Interviewer: The starting design is a 69-residue minibinder against a RidA/YER057c/UK114 family protein.

The target sequence is: MNIQRMQTNDRLSGAVSFGELVFLSGQVPTNRSLDVAGQTIEVLAKIDSLLAEAGSDRNRLLSAQIWLKNIEQDFAAMNQEWINWLPQDCAPARATVEARLASGDVLVEIMVIAARAS

The starting binder is: MTKEERKKLKEIVKALMTLSYEIARAKIKLYSPNEKNAEIVKEVYDKHFELMVIFVKIYDILEEMDKQQ

Predicted structure:
Amino acid sequence: MNIQRMQTNDRLSGAVSFGELVFLSGQVPTNRSLDVAGQTIEVLAKIDSLLAEAGSDRNRLLSAQIWLKNIEQDFAAMNQEWINWLPQDCAPARATVEARLASGDVLVEIMVIAARAS
Amino acid sequence: MTKEERKKLKEIVKALMTLSYEIARAKIKLYSPNEKNAEIVKEVYDKHFELMVIFVKIYDILEEMDKQQ
């Protein structure tokens, strides 16, 4: 079996591995009273946890998609926390765009693809 | 543990996330940017990030218990 699913419910899996690739679902903050920097830190912590469960880590990112509710307002603060979180020389391919997110108090959502540590 | 008790614990975890973030931000503001202080600021950031990971894990446990109810 070449596909493994982690943190699965009726609608999605938090992480799916296929061979050497790991796909995370878009991660959103639970504590939505924080500003975008705080929400980004929580989202990145969730990503760390899921990557570790899937046998990967932030040194192995391949691709990242970032959605911001208010890109003009929030890009710099989100980006600073992203930079703080990344290991040296490990930046993935990345796109950042503005979008209406699932809840009005969600300011950021991040979805990553990574390589497994095998 | 009841569903209501788990709901109260989830709110406490969110409050801890908020307090940890605010303390880290306040502490970083106390240091002027320079090479010596950059190391201290990074250590504060890294410790706060470690706390956030812990809080995320606690919240996940409470969510998993809800699915088993």

How does it sit?

Designer: Two binder helices lie against the target. The first meets the target's loop around Thr30 to Asp35, and the second covers the target helix carrying Ile41, Glu42 and Ala45. All the structures and binding outcomes here are computed estimates, with no measurement behind them. Each round alters the incumbent, meaning the best binder so far.

Interviewer: The first substitution is Tyr59Ala, where the tyrosine rests against target Thr30. What happens?

Designer: Predicted affinity decreases, so the starting design stays. The model cannot place this variant with confidence, but the ring may supply a contact that alanine is too short to make.

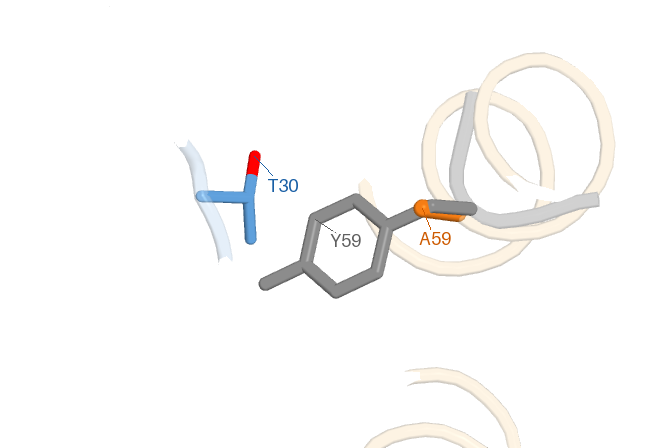
Binder substitution Tyr59Ala near target Thr30, with the old side chain gray, the new one orange and target residues blue. Here and below, any dashes link polar atoms that lie close in one sampled model; a bond that most other predictions lack is treated as absent in the text.

Interviewer: Binder Met52 lies against target Ile41, Glu42 and Ala45. What about Met52Trp?

Designer: That design is far less likely to bind, by the model. No reliable arrangement emerges, so I can only infer that tryptophan's double ring is too bulky here.

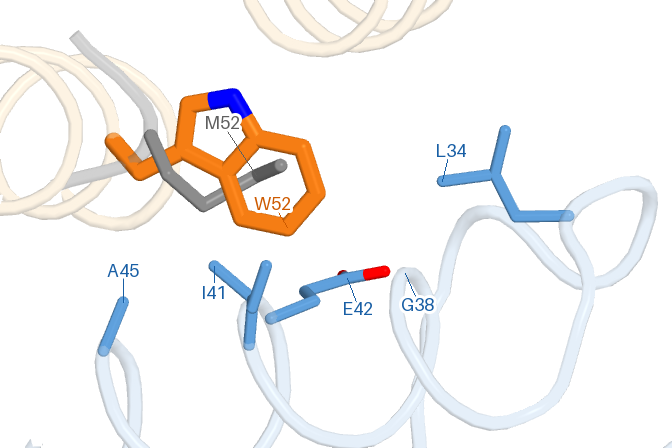
Met52Trp beside target Leu34, Gly38, Ile41, Glu42 and Ala45.

Interviewer: And Met52Phe, replacing the same methionine?

Designer: Predicted affinity increases, making this the incumbent. The phenylalanine keeps target Ile41 and Glu42 and trades Ala45 for Leu34. A single flat ring seems to fit between the hydrophobic side chains of the target's loop and helix.

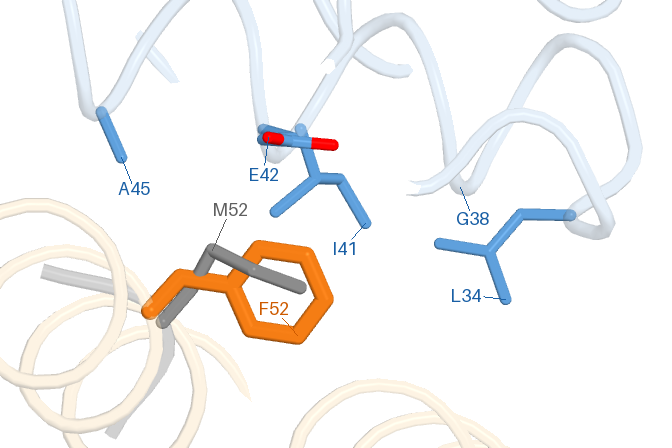
Met52Phe beside target Leu34, Gly38, Ile41, Glu42 and Ala45.

Interviewer: Binder Asp60 just grazes target Gln7. How does Asp60Asn fare?

Designer: It lowers predicted affinity and is dropped. Asparagine brushes target Gln7 just as lightly, so the contacts don't explain the result.

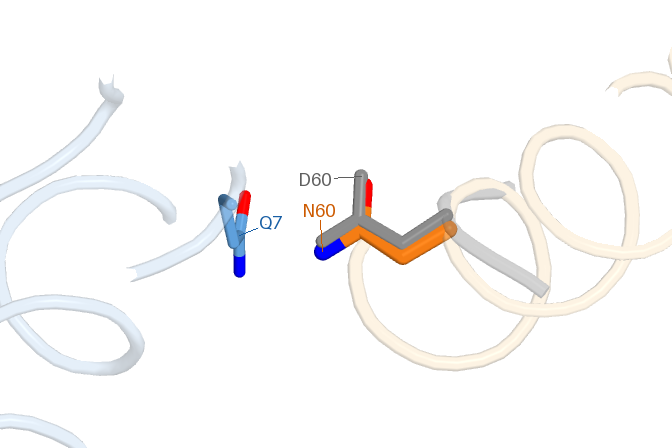
Asp60Asn near target Gln7.

Interviewer: The next round pairs Tyr45Met with Phe49Trp. The tyrosine touches target Asn84, while the phenylalanine nestles among target Ile41, Leu44, Ala45, Asp48 and Trp85.

Designer: Predicted affinity decreases sharply, and the binder's placement becomes uncertain. Tryptophan may overfill that patch, but the effects of the two substitutions cannot be separated.

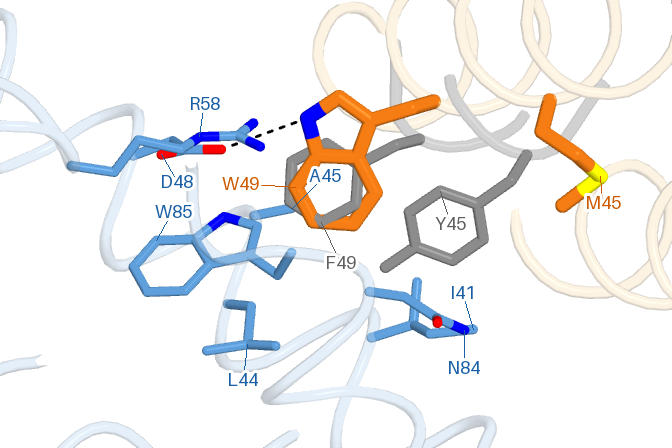
Tyr45Met and Phe49Trp with target residues including Ile41, Leu44, Asn84 and Trp85.

Interviewer: What of Lys14Glu with Phe52Trp? The lysine touches target Thr30 and Asn31, with a backbone hydrogen bond to the latter, and the phenylalanine meets target Leu34, Ile41 and Glu42.

Designer: By the model, this variant is much less likely to bind. It has no trustworthy structure to inspect. Tryptophan at binder position 52 already fares badly alone, so it could account for the loss, leaving the charge reversal's effect unknown.

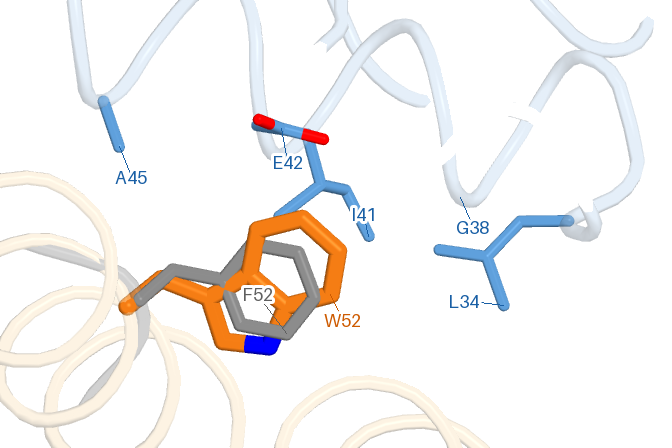
Phe52Trp beside target Leu34, Gly38, Ile41, Glu42 and Ala45.

Interviewer: Binder Met17 leans on target Asn31 and Glu42. What does Met17Gln do?

Designer: It brings a large increase in predicted affinity and joins Phe52 in the incumbent. Glutamine still lies against target Asn31 and now hydrogen bonds to both Asn31 and Glu42. Binder Tyr21 also gains contact with target Leu34. The likely reason is that glutamine has about methionine's reach, but ends in an amide that suits these polar neighbours.

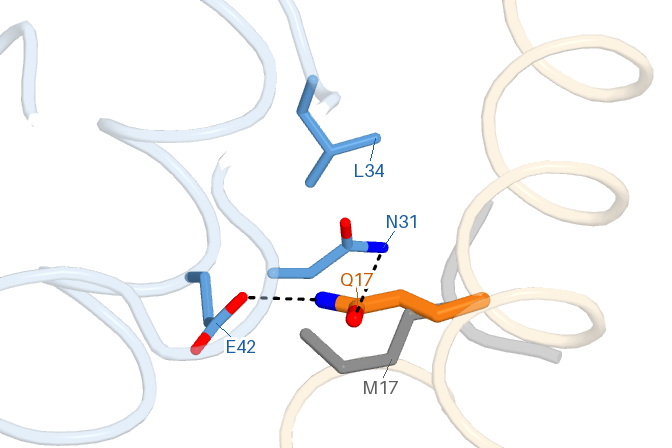
Met17Gln among target Asn31, Leu34 and Glu42.

Interviewer: Then Phe49Arg, replacing the ring that sits among target Ile41, Leu44, Ala45, Asp48 and Trp85?

Designer: The model makes that design less likely to bind. Of those partners, arginine keeps only Trp85, and its positive charge comes close to target Arg58. Lost hydrophobic packing and charge repulsion probably both contribute.

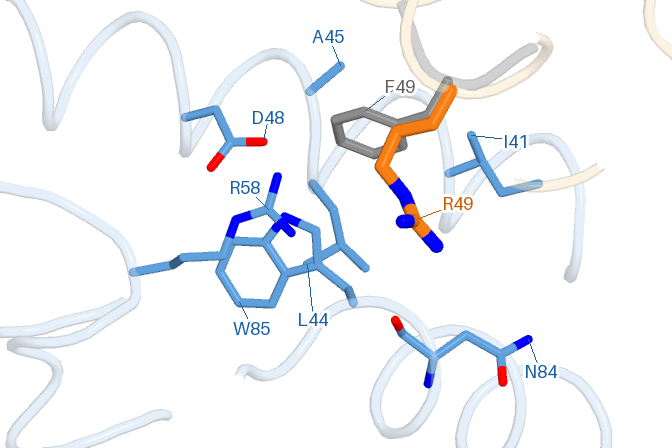
Phe49Arg with target residues including Ile41, Leu44, Arg58 and Trp85.

Interviewer: Tyr45His and Phe52Asp come together, changing the tyrosine on target Asn84 and the ring on target Leu34, Ile41 and Glu42. The result?

Designer: A steep decrease in predicted affinity, with no dependable placement of the binder. A short, negative aspartate would plausibly be ill suited beside hydrophobic residues and target Glu42, although the histidine may share the blame.

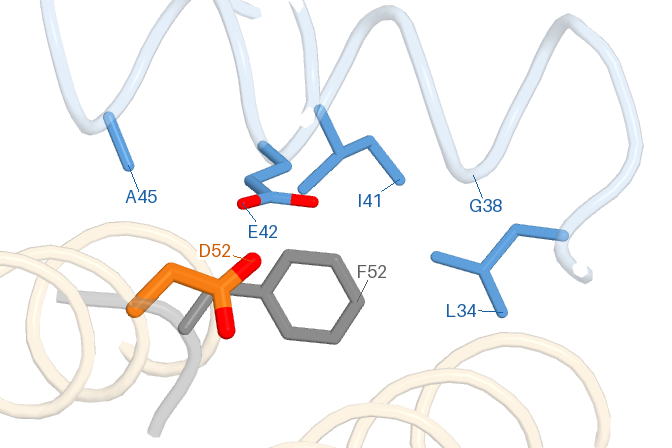
Phe52Asp beside target Leu34, Gly38, Ile41, Glu42 and Ala45.

Interviewer: The binder's Tyr31 has no consistent contact with the target. What follows from Tyr31Leu?

Designer: Predicted affinity is essentially unchanged, and the incumbent keeps its tyrosine. Leucine finds no lasting partner either, which suggests this position lies outside the interface.

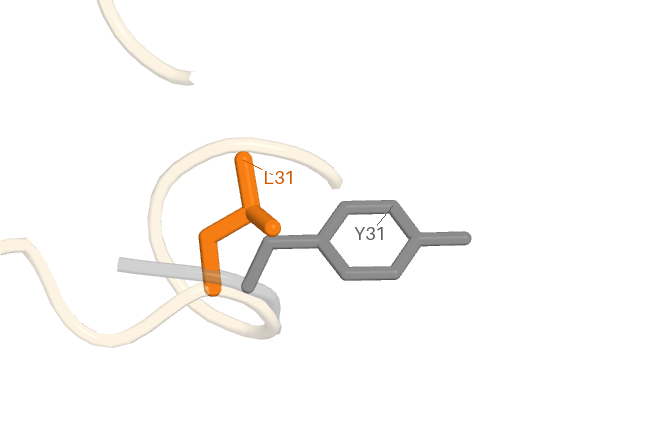
Tyr31Leu on the binder, with no target residue near enough to draw.

Interviewer: Binder Val56 touches target Ala45 and Lys46. How about Val56Ala?

Designer: The design becomes less likely to bind, by the model. Alanine keeps target Lys46 but loses Ala45, and binder Gln17 loses its packing against target Asn31. A new hydrogen bond from binder Asp60 to target Gln7 apparently doesn't make up for the looser fit.

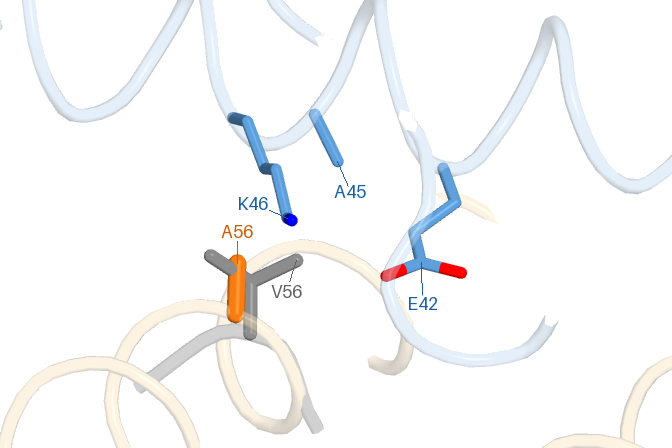
Val56Ala facing target Glu42, Ala45 and Lys46.

Interviewer: Now Leu30Lys with Tyr45Arg. The leucine has no regular target partner, and the tyrosine rests on target Asn84.

Designer: Predicted affinity increases, and both are carried forward with Gln17 and Phe52. Binder Lys30 makes no stable contact, while Arg45 rests on target Asn84 as the tyrosine did, so the contacts leave the gain unexplained. Added positive charge might complement acidic target residues such as Glu81, but neither substitution can be credited alone.

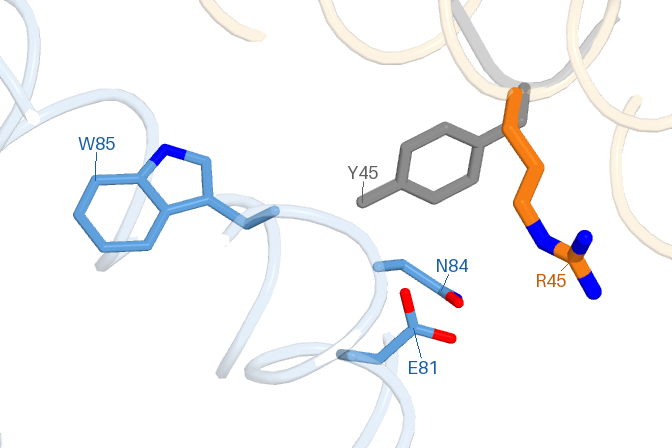
Tyr45Arg near target Glu81, Asn84 and Trp85.

Interviewer: Binder Tyr21 lies across target Leu34, Asp35, Gly38 and Ile41, hydrogen bonding to Asp35 and the backbone of Gly38. What happens with Tyr21Asn?

Designer: Binding is far less likely, by the model. Asparagine retains only the hydrogen bond to target Asp35. Binder Thr18 loses its hydrogen bond to target Asn31 and its contact with Leu34, and binder Val53 leaves target Ala45. There are gains: binder Gln17 reaches target Leu34, and binder Arg45 touches target Gln80 and forms a salt bridge with Glu81. Still, the tyrosine seems to seat the binder in a way these cannot replace.

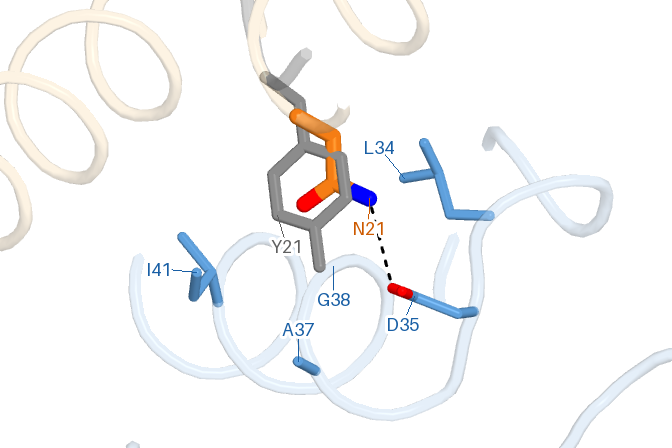
Tyr21Asn against target Leu34, Asp35, Ala37, Gly38 and Ile41.

Interviewer: And His48Tyr, where the histidine meets target Ile41?

Designer: Predicted affinity decreases. The new tyrosine also meets target Ile41, but binder Tyr21 no longer does. Perhaps the larger ring crowds out a more useful contact.

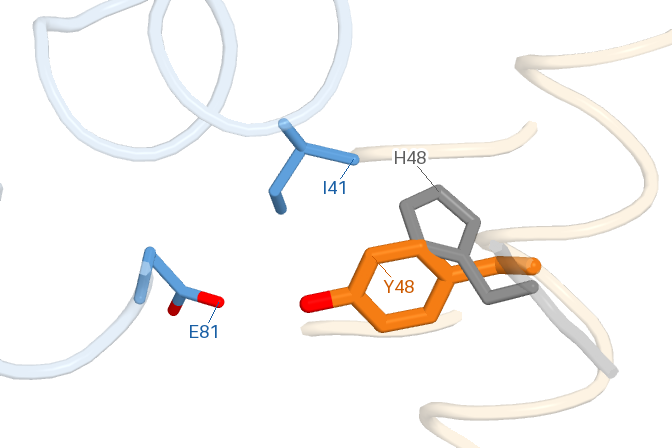
His48Tyr near target Ile41 and Glu81.

Interviewer: Binder Arg25 forms a salt bridge with target Asp35. What does Arg25Lys change?

Designer: The design is about as likely to bind, by the model, so arginine stays. Lysine preserves the salt bridge, though binder His48 slips off target Ile41. Either positive side chain appears to serve.

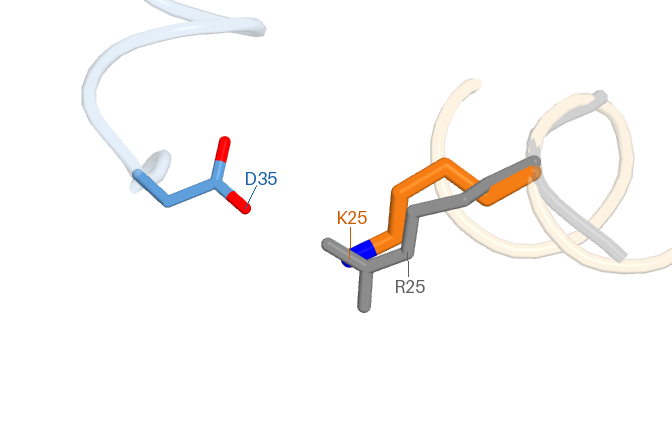
Arg25Lys opposite target Asp35.

Interviewer: Tyr59Leu returns to the tyrosine against target Thr30. How does it compare with the incumbent?

Designer: Its predicted affinity is lower. Leucine still reaches target Thr30, and binder Tyr21 picks up target Ala37, but binder Gln17 stops packing against target Asn31. Taken with the alanine result, this suggests that a smaller aliphatic side chain cannot stand in for the ring.

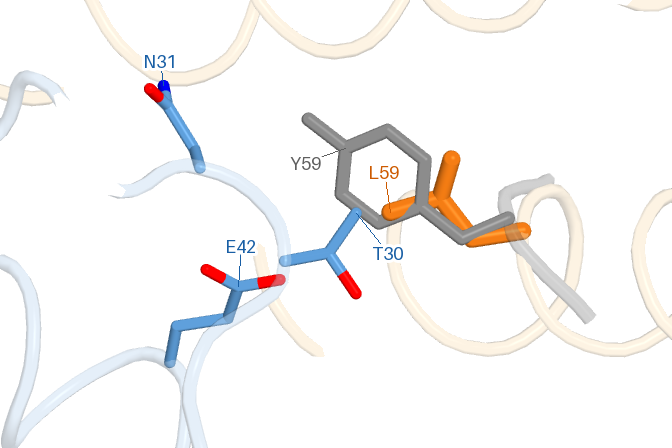
Tyr59Leu near target Thr30, Asn31 and Glu42.

Interviewer: What about Phe49Lys, at the ring surrounded by target Ile41, Leu44, Ala45, Asp48 and Trp85?

Designer: It decreases predicted affinity. Lysine touches only target Ile41, and binder Val53 loses target Ala45. As with arginine, a flexible, charged chain seems to cover this largely hydrophobic patch poorly.

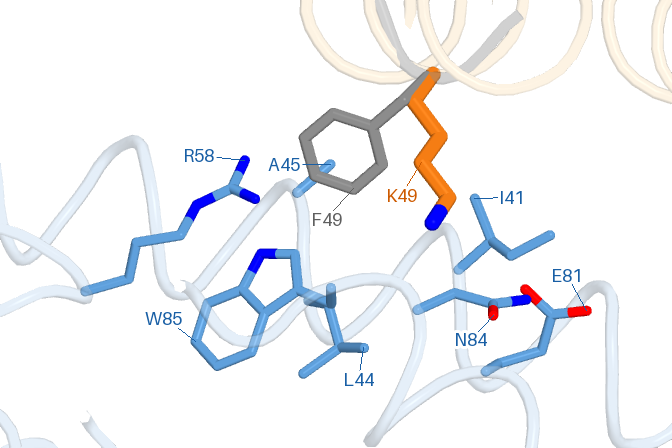
Phe49Lys with target residues including Ile41, Leu44, Ala45 and Trp85.

Interviewer: And Val56Tyr, replacing the valine on target Ala45 and Lys46?

Designer: That variant is less likely to bind, by the model. Tyrosine hydrogen bonds to target Gln7 and lies against Lys46 and Ser49, but gives up Ala45. Alanine loses that same contact, so valine's compact, branched shape may be what fits.

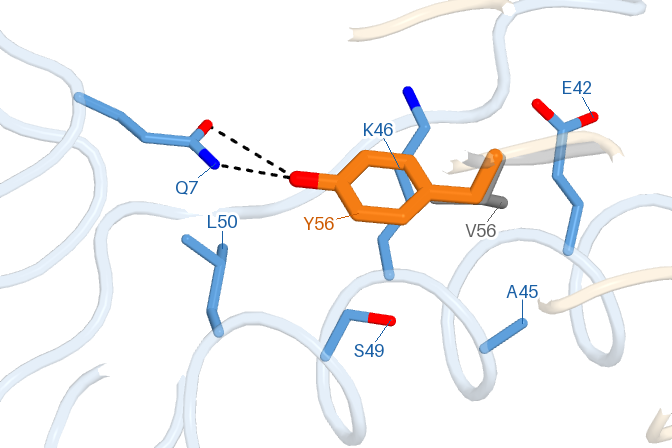
Val56Tyr with target residues including Gln7, Ala45, Lys46 and Ser49.

Interviewer: Which design is best overall?

Designer: The incumbent carrying Met17Gln, Leu30Lys, Tyr45Arg and Met52Phe. By the model, it is far more likely to bind than the starting design, and its interface is predicted with confidence.

Its sequence is: MTKEERKKLKEIVKALQTLSYEIARAKIKKYSPNEKNAEIVKEVRDKHFELFVIFVKIYDILEEMDKQQ

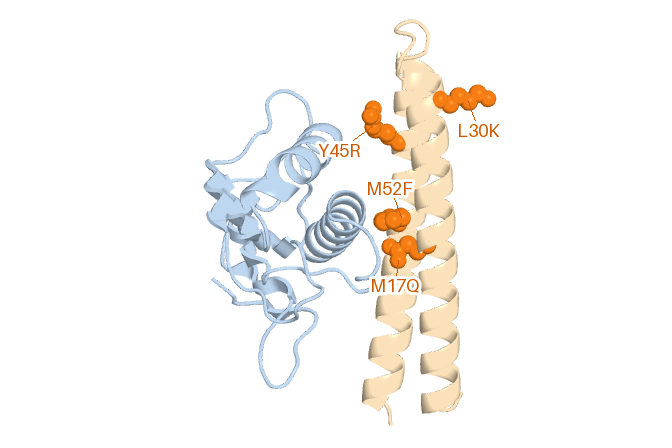
The whole final complex, with the target pale blue, the binder pale orange and side chains that differ from the start as orange spheres.

Interviewer: So what does this target want from a binder?

Designer: On the binder's first helix, the predictions favor glutamine at 17, hydrogen bonding to target Asn31 and Glu42, and tyrosine at 21, combining ring packing with hydrogen bonds. Either arginine or lysine at 25 can pair with target Asp35. Binder Lys14 and Thr18 also hold the target loop, though neither is varied alone.

On the second helix, they favor hydrophobic side chains of fitting size: phenylalanines at 49 and 52 around target Ile41, valine at 56 against target Ala45, and tyrosine at 59 on target Thr30. Binder His48 and Asp60 are worth keeping, and Lys30 and Arg45 are supported only as a pair.

They argue against tryptophan at binder position 52, positive charge at 49, smaller side chains at 21 or 59, and either alanine or tyrosine at 56. In these models, a new hydrogen bond helps when the existing packing largely survives, and disappoints when it comes at that packing's expense.